Q: What is the target?

A: It is uS15 from cyanobacteria, a protein of the small ribosomal subunit that binds ribosomal RNA.

Q: And the site?

A: A mostly helical surface, rich in arginine and lysine, with hydrophobic and neutral polar side chains among them.

Q: The target sequence, possibly just one domain, is: MALLQERKLEIFSEYQKHPTDTGSSDVQVALLTERVNQLTTHLKLHPKDFSSRRSLLKIIGQRKRLLAYVRNQDRAHYKQLIQSLGVRG

The starting design, a 94-residue minibinder, is: MSLFEKFALEVDKLFDFYLDEFKKHPNDPKLRARIKKESTKIADKFYKQGLSLDDFAEVGLALDKVAQKGGIEGQLALIMRNALVDFIVEAKSQ

Backbone model:
């Protein structure tokens, strides 16, 4: 399942606030979060799509590593980012 | 030991516990259902203790690597991985 072009533009607009290291990571985390949401919705409707199950696990792992990077750079910004995205944990 | 490490250990113990029985009856639907149920119980237990869905995904990826190797061990790992994916999907839907 691919991210819609319109949704990509919204994410870039919302999360590309400054040309900084964390700004690029914020966009990547937001795109991965949108992908997680799309895959989760898809898998409720198509639970036997094993390729998408594997993709979901990989994308969550990628996002976790990027969030760890953001947290190490600026913990206050990290807290704002996870609140904005609704990420638990 | 971290909550993540405790979870990974319980998943590994469950895998080892069922391996011999699964080798004997790999296509038994009741055994497959029991393994899935027990995997879900472990996931629910740790979720209630605060384990993140991202940590479930990391263990799911480890099981997926075993599953990709195939064979009886791979089939067992696949059942357990699918239980964790089902748990992640259900938890995010609430």
């Amino acid at each position: 399942m691919a991210l819609l072009q319109e949704r990509k533009l919204e994410i870039f607009s919302e999360y590309q606030k400054h040309p900084t290291d964390t700004g690029s990571s914020d966009v990547q985390v937001a795109l991965l979060t949108e992908r997680v949401n799309q895959l989760t919705t898809h898998l409720k409707l198509h639970p036997k799509d094993f390729s998408s199950r594997r993709s979901l696990l990989k994308i969550i792992g990628q996002r976790k590593r990027l969030l760890a990077y953001v947290r190490n750079q600026d913990r206050a910004h990290y807290k704002q980012l996870i609140q904005s995205l609704g990420v638990r944990g | 030991m971290s909550l993540f490490e405790k979870f990974a250990l319980e998943v590994d113990k469950l895998f080892d516990f069922y391996l011999d029985e699964f080798k004997k009856h790999p296509n038994d639907p009741k055994l497959r259902a029991r393994i899935k149920k027990e995997s879900t119980k472990i996931a629910d237990k740790f979720y209630k203790q605060g384990l993140s869905l991202d940590d479930f995904a990391e263990v799911g990826l480890a099981l997926d690597k075993v599953a990709q190797k195939g064979g009886i061990e791979g089939q067992l790992a696949l059942i357990m991985r699918n239980a964790l994916v089902d748990f992640i999907v259900e938890a995010k839907s609430q």

How is it judged?

A: All structures and binding changes here are computed predictions, not measurements. Each variant is compared with the current lead, initially the starting design, which the model cannot place on the target with confidence.

Q: Is the D86S variant, changed in the binder's fourth helix, worse at binding than the current lead?

A: Yes, it is predicted to be worse. Serine removes a negative charge, which may matter against so basic a target, but neither version has a reliable pose to confirm that.

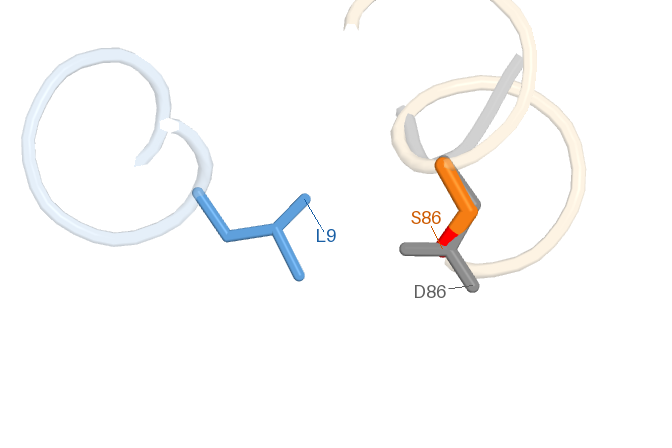
D86S near target L9, with the old binder laid onto the new pose, the old side chain gray, the new one orange and target residues blue. Dashes in these pictures mark polar contacts in a single prediction; some don't hold up in repeat predictions, and the text doesn't count them.

Q: Were the binder to carry E58D in helix 3 and I88K in helix 4, how would it fare?

A: Likely worse, the model says. One swap shortens an acidic side chain and the other replaces a hydrophobic one with a positive charge. With the placement uncertain, neither can be singled out.

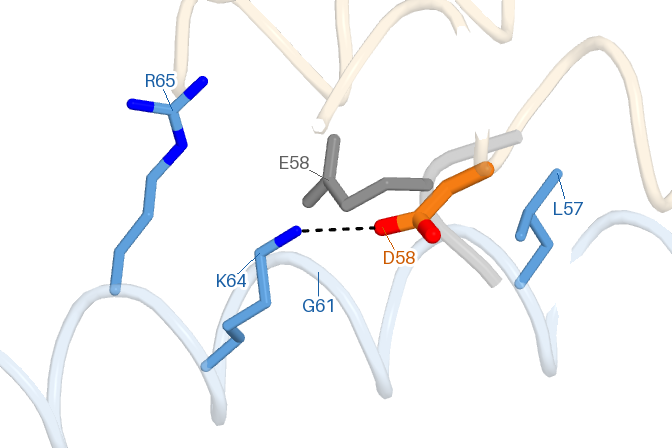
E58D with target L57, G61, K64 and R65.

Q: Does V85N, in helix 4, hurt binding?

A: Yes, it is predicted to. Asparagine is polar and a poor substitute wherever valine is buried, though there is no dependable complex to show the cause.

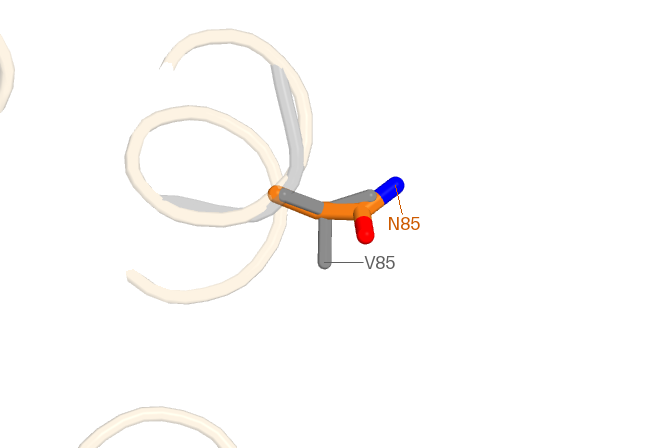
V85N, with the old binder laid onto the new pose and no target residue near enough to draw.

Q: Rate D54E, in helix 3, as a modification.

A: Neutral for predicted binding, most likely. The side chain lengthens and keeps its charge, and the pose remains unresolved. D54 stays.

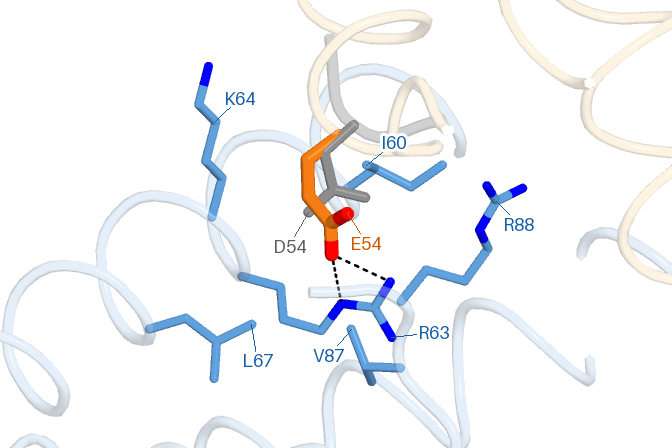
D54E with target I60, R63, K64, L67, V87 and R88.

Q: Is the variant with Y47E in helix 2 and D64S in helix 3 worse than the current lead?

A: Yes, it is computed to be worse. It gives up an aromatic ring and moves a negative charge elsewhere. There are still no trustworthy contacts, and either swap could be responsible.

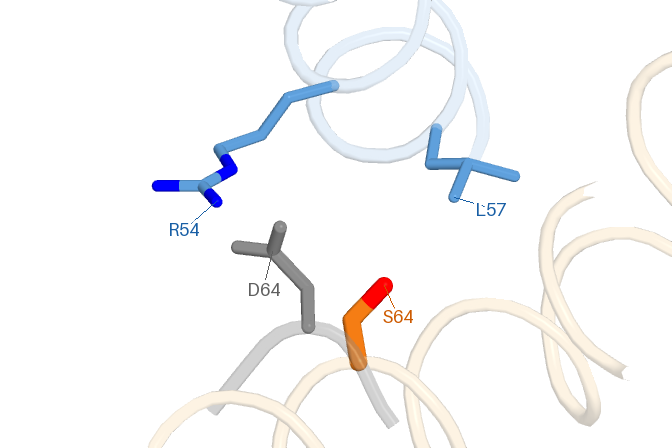
D64S with target R54 and L57.

Q: Were the binder to carry R81K, in helix 4, how would it fare?

A: Likely on par in the predictions. One positive side chain replaces another, and the binder still has no clear placement. The starting design remains the current lead.

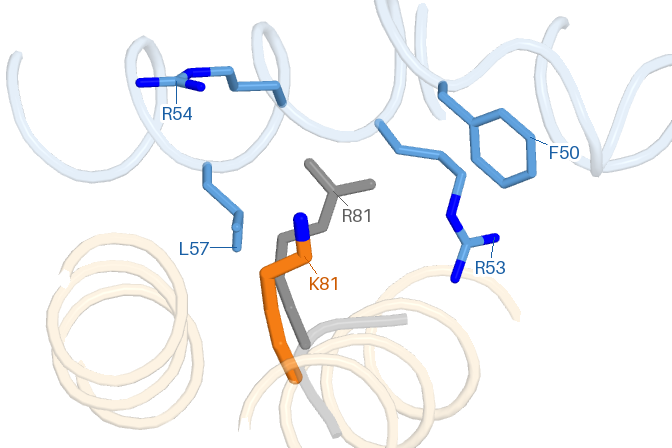
R81K with target F50, R53, R54 and L57.

Q: Does K92N, near the end of helix 4, hurt binding?

A: No, it is predicted to help greatly. The complex now has a confident pose, in which binder N92 hydrogen-bonds to target N37 and T40 and rests against T40. A short amide that can both donate and accept hydrogen bonds plausibly suits this neutral polar patch better than a long, charged lysine. This variant becomes the current lead.

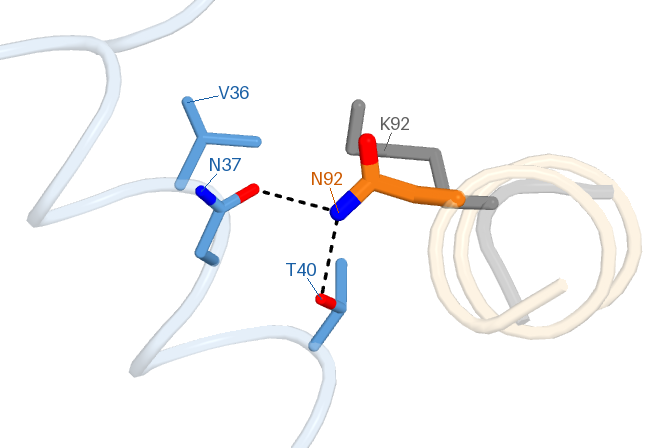
K92N with target V36, N37 and T40.

Q: Rate V89I, about a turn back along that helix.

A: Beneficial for modelled binding, most likely. Binder V89 packs against target T40, L43 and K44, and isoleucine keeps those neighbours. Its extra carbon may fill the space a little more fully, though it gains no new partner. I89 is carried forward.

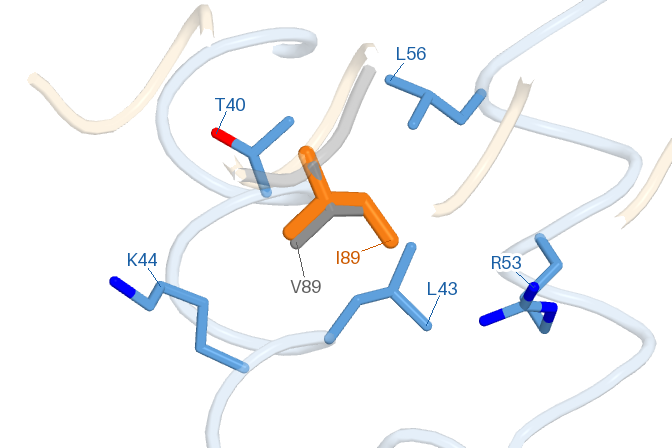
V89I with target T40, L43, K44, R53 and L56.

Q: Is the Q68R variant, changed in helix 3, worse than the current lead?

A: No, it is predicted to be equivalent. Binder Q68 only grazes target R54. Arginine lies against it more fully but brings like charges together, while binder R81 is no longer close to R54. These effects may cancel, and Q68 stays.

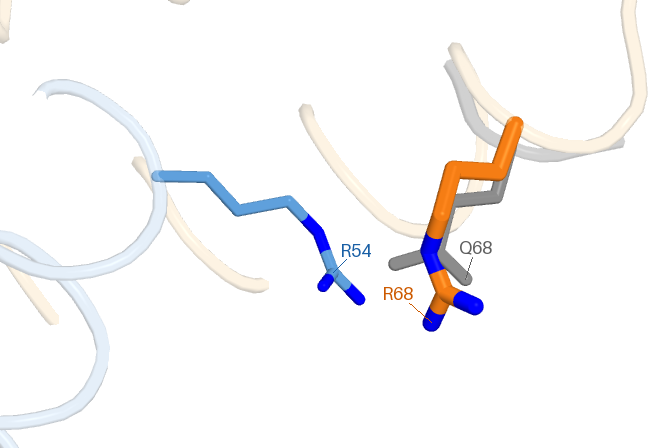
Q68R with target R54.

Q: Were the binder to carry R81K and N82Q together, in helix 4, how would it fare?

A: Likely better, by the model. Binder R81 sits close to the positive charges of target R53 and R54. Lysine is near only R54 and still packs against target L57. Binder N82 has a hydrogen bond with target R53 involving the backbone. The longer glutamine retains it, adds side-chain hydrogen bonding to R53 and reaches target F50.

Less repulsion and better reach could both contribute. R81K alone was neutral, but that was before the binder had a settled pose, so the credit cannot be divided. Both swaps are kept.

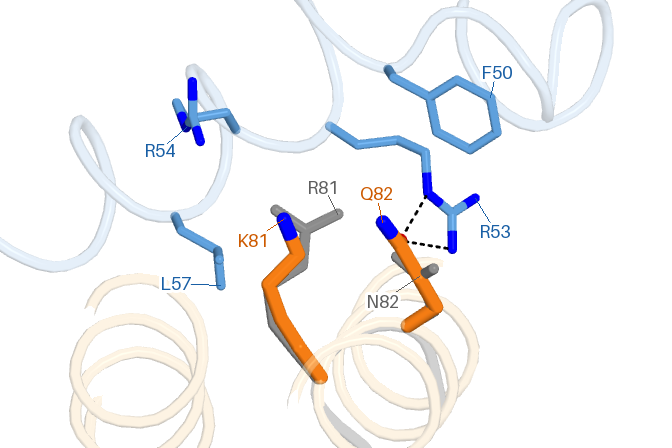
R81K and N82Q with target F50, R53, R54 and L57.

Q: Does A57R in helix 3, together with D86S in helix 4, hurt binding?

A: Yes, the predicted loss is large, and the pose is no longer reliable. In the current lead, binder A57 sits against target I60, and binder D86 forms a salt bridge with target R53. Arginine may crowd a spot suited to a small side chain, while serine cannot supply the negative charge. D86S was also unfavorable in the starting design, but either swap could drive this loss.

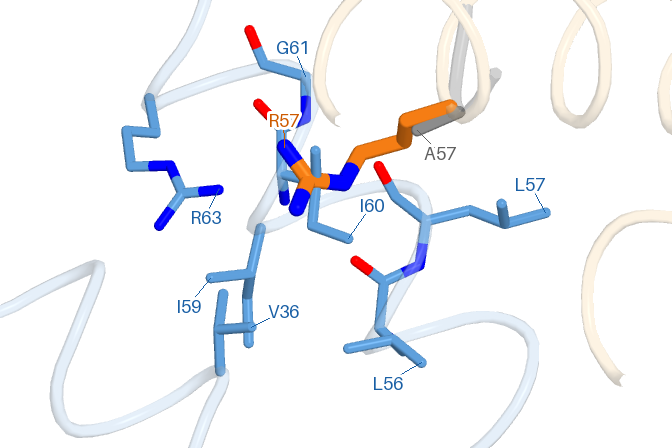
A57R, with the variant laid onto the earlier design's pose, among target V36, L56, L57, I59, I60, G61 and R63.

Q: Rate Q68R now that the binder has K81 and Q82.

A: Neutral, most likely, as in the earlier prediction. Arginine again turns a glancing touch on target R54 into packing between like charges, and binder K81 ceases to be near R54. One repulsion seems to replace another, and the swap is not kept.

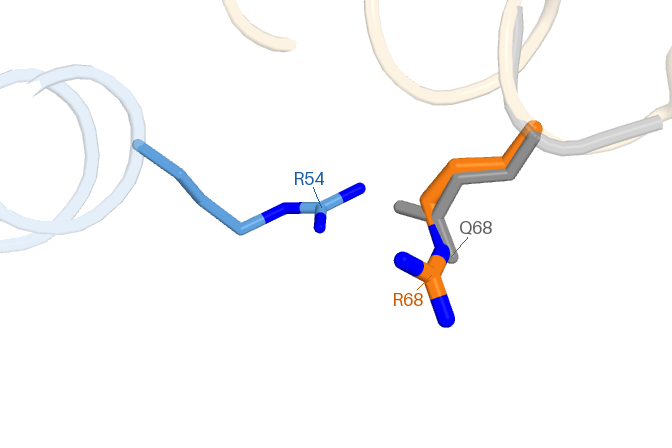
Q68R with target R54.

Q: Is the variant with Q82R and V85F, both in helix 4, worse than the current lead?

A: Yes, it is predicted to be far worse, and the model can no longer place it confidently. Binder Q82 hydrogen-bonds to target R53 and touches F50, while binder V85 nestles against target R53 and L57. Arginine would put a positive charge beside R53, and phenylalanine may be too bulky for valine's space. The paired test does not separate these explanations.

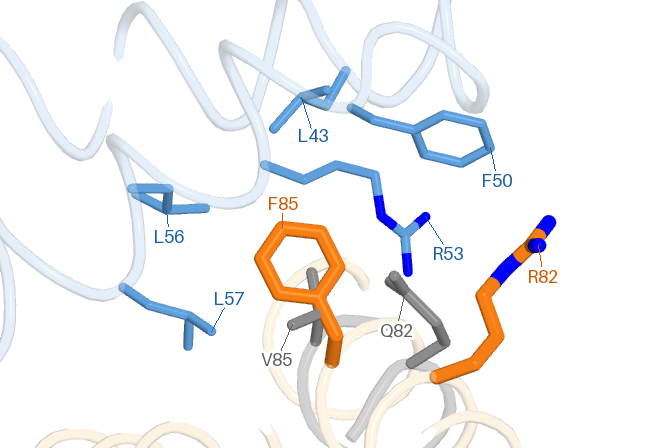
Q82R and V85F with target L43, F50, R53, L56 and L57.

Q: Were the binder to carry L53I, early in helix 3, how would it fare?

A: Likely better, according to the model. Binder L53 just brushes target I60, and isoleucine brushes I60 and R63, which explains little. The clearer change is in the adjoining binder loop, where L51 gains a backbone hydrogen bond with target R88 and S52 packs against it. Branching closer to the backbone may shift that loop into contact. This is the new current lead.

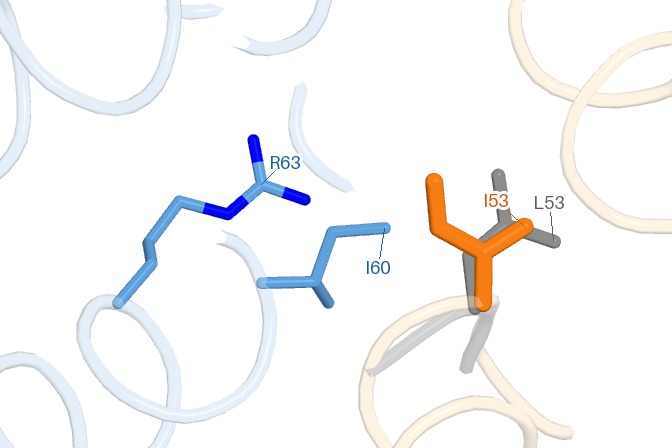
L53I with target I60 and R63.

Q: Does I89V, restoring the original residue in helix 4, hurt binding?

A: No, predicted binding is essentially unchanged. Both side chains pack against target T40, L43 and K44. Isoleucine's earlier advantage therefore seems to depend on the rest of the design, and the contacts do not say why. I89 stays.

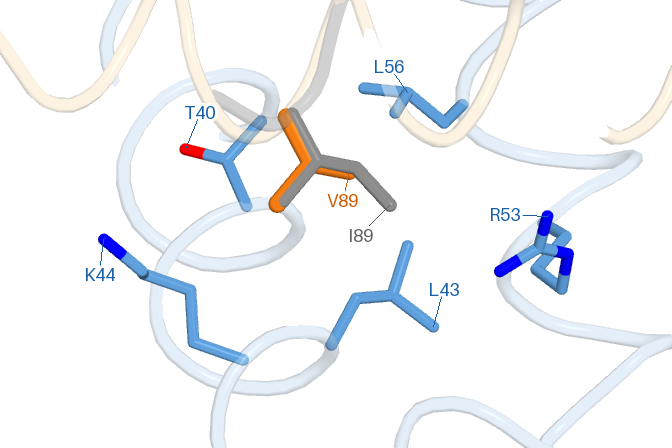
I89V with target T40, L43, K44, R53 and L56.

Q: Rate E58Q, in helix 3.

A: Neutral in the model, most likely. Binder E58 forms a salt bridge with target K64, whereas glutamine hydrogen-bonds to that lysine and lies against it. A polar partner of similar length appears sufficient here, even uncharged. E58 is retained.

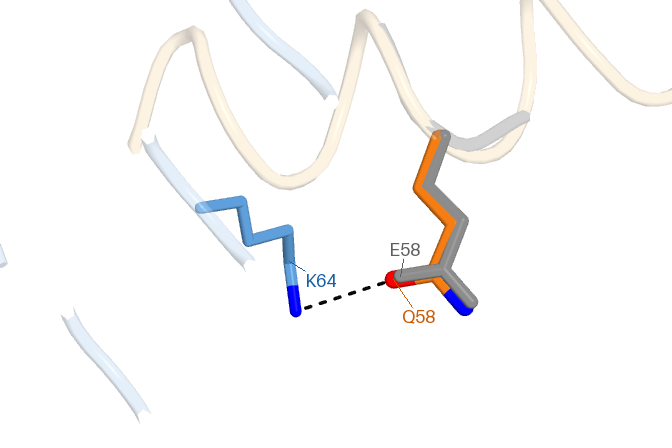
E58Q with target K64.

Q: Is the I89N variant, changed in helix 4, worse than the current lead?

A: Yes, it is predicted to be much worse, with no dependable pose left. Binder I89 covers target T40, L43 and K44, a patch that valine also serves. Asparagine is close to valine in size, so the likely problem is a polar amide where a hydrocarbon surface belongs.

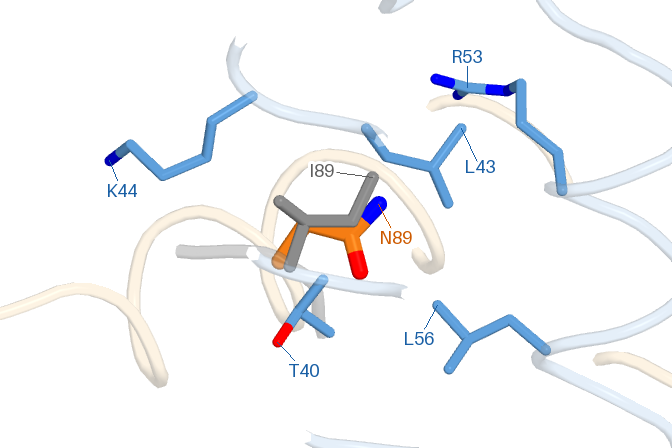
I89N, with the variant laid onto the earlier design's pose, among target T40, L43, K44, R53 and L56.

Q: Which design comes out best overall?

A: The one carrying L53I, R81K, N82Q, V89I and K92N. It has a confidently modelled interface and is predicted to bind far better than the start.

Its sequence is: MSLFEKFALEVDKLFDFYLDEFKKHPNDPKLRARIKKESTKIADKFYKQGLSIDDFAEVGLALDKVAQKGGIEGQLALIMKQALVDFIIEANSQ

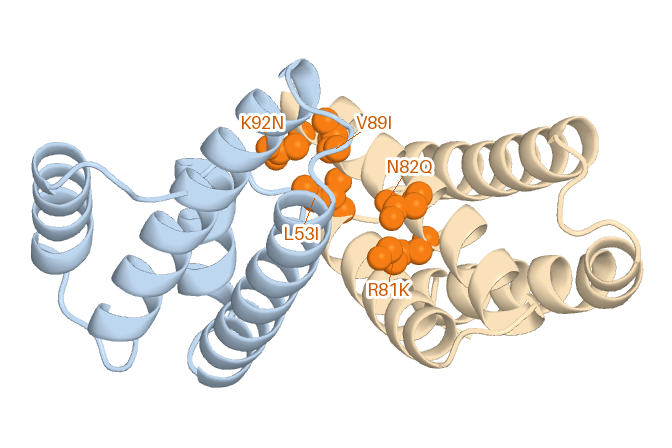
The whole final complex, with the target pale blue, the binder pale orange and side chains that differ from the start as orange spheres.

Q: What does this target want from a binder?

A: The predictions favor hydrophobic packing flanked by polar and acidic partners, mainly from binder helices 3 and 4. On helix 4, they favor a short amide at 92 for target N37 and T40, and isoleucine or valine at 89 for target T40, L43 and K44. Binder V85 covers target R53 and L57, and Q82, favored together with K81, reaches target F50 and R53. On helix 3, binder A57 meets target I60, and L61 lies on target L57 and K58. Isoleucine is favored at binder position 53, perhaps because it helps the preceding loop join binder Y47 against target R88.

The binder's acidic residues answer the target's positive charges: D54 pairs with R63, D55 and E58 with K64, D64 with R54, D86 with R53, and E90 with K44. Not every charge is required, since glutamine does about as well at binder position 58.

The predictions disfavor lysine at binder position 92 and asparagine at 89 or, on weaker evidence, at 85. Arginine at 68 brings no gain. Paired swaps also argue for keeping 57 and 85 compact, keeping the acid at 86, and avoiding a positive charge at 82, beside target R53.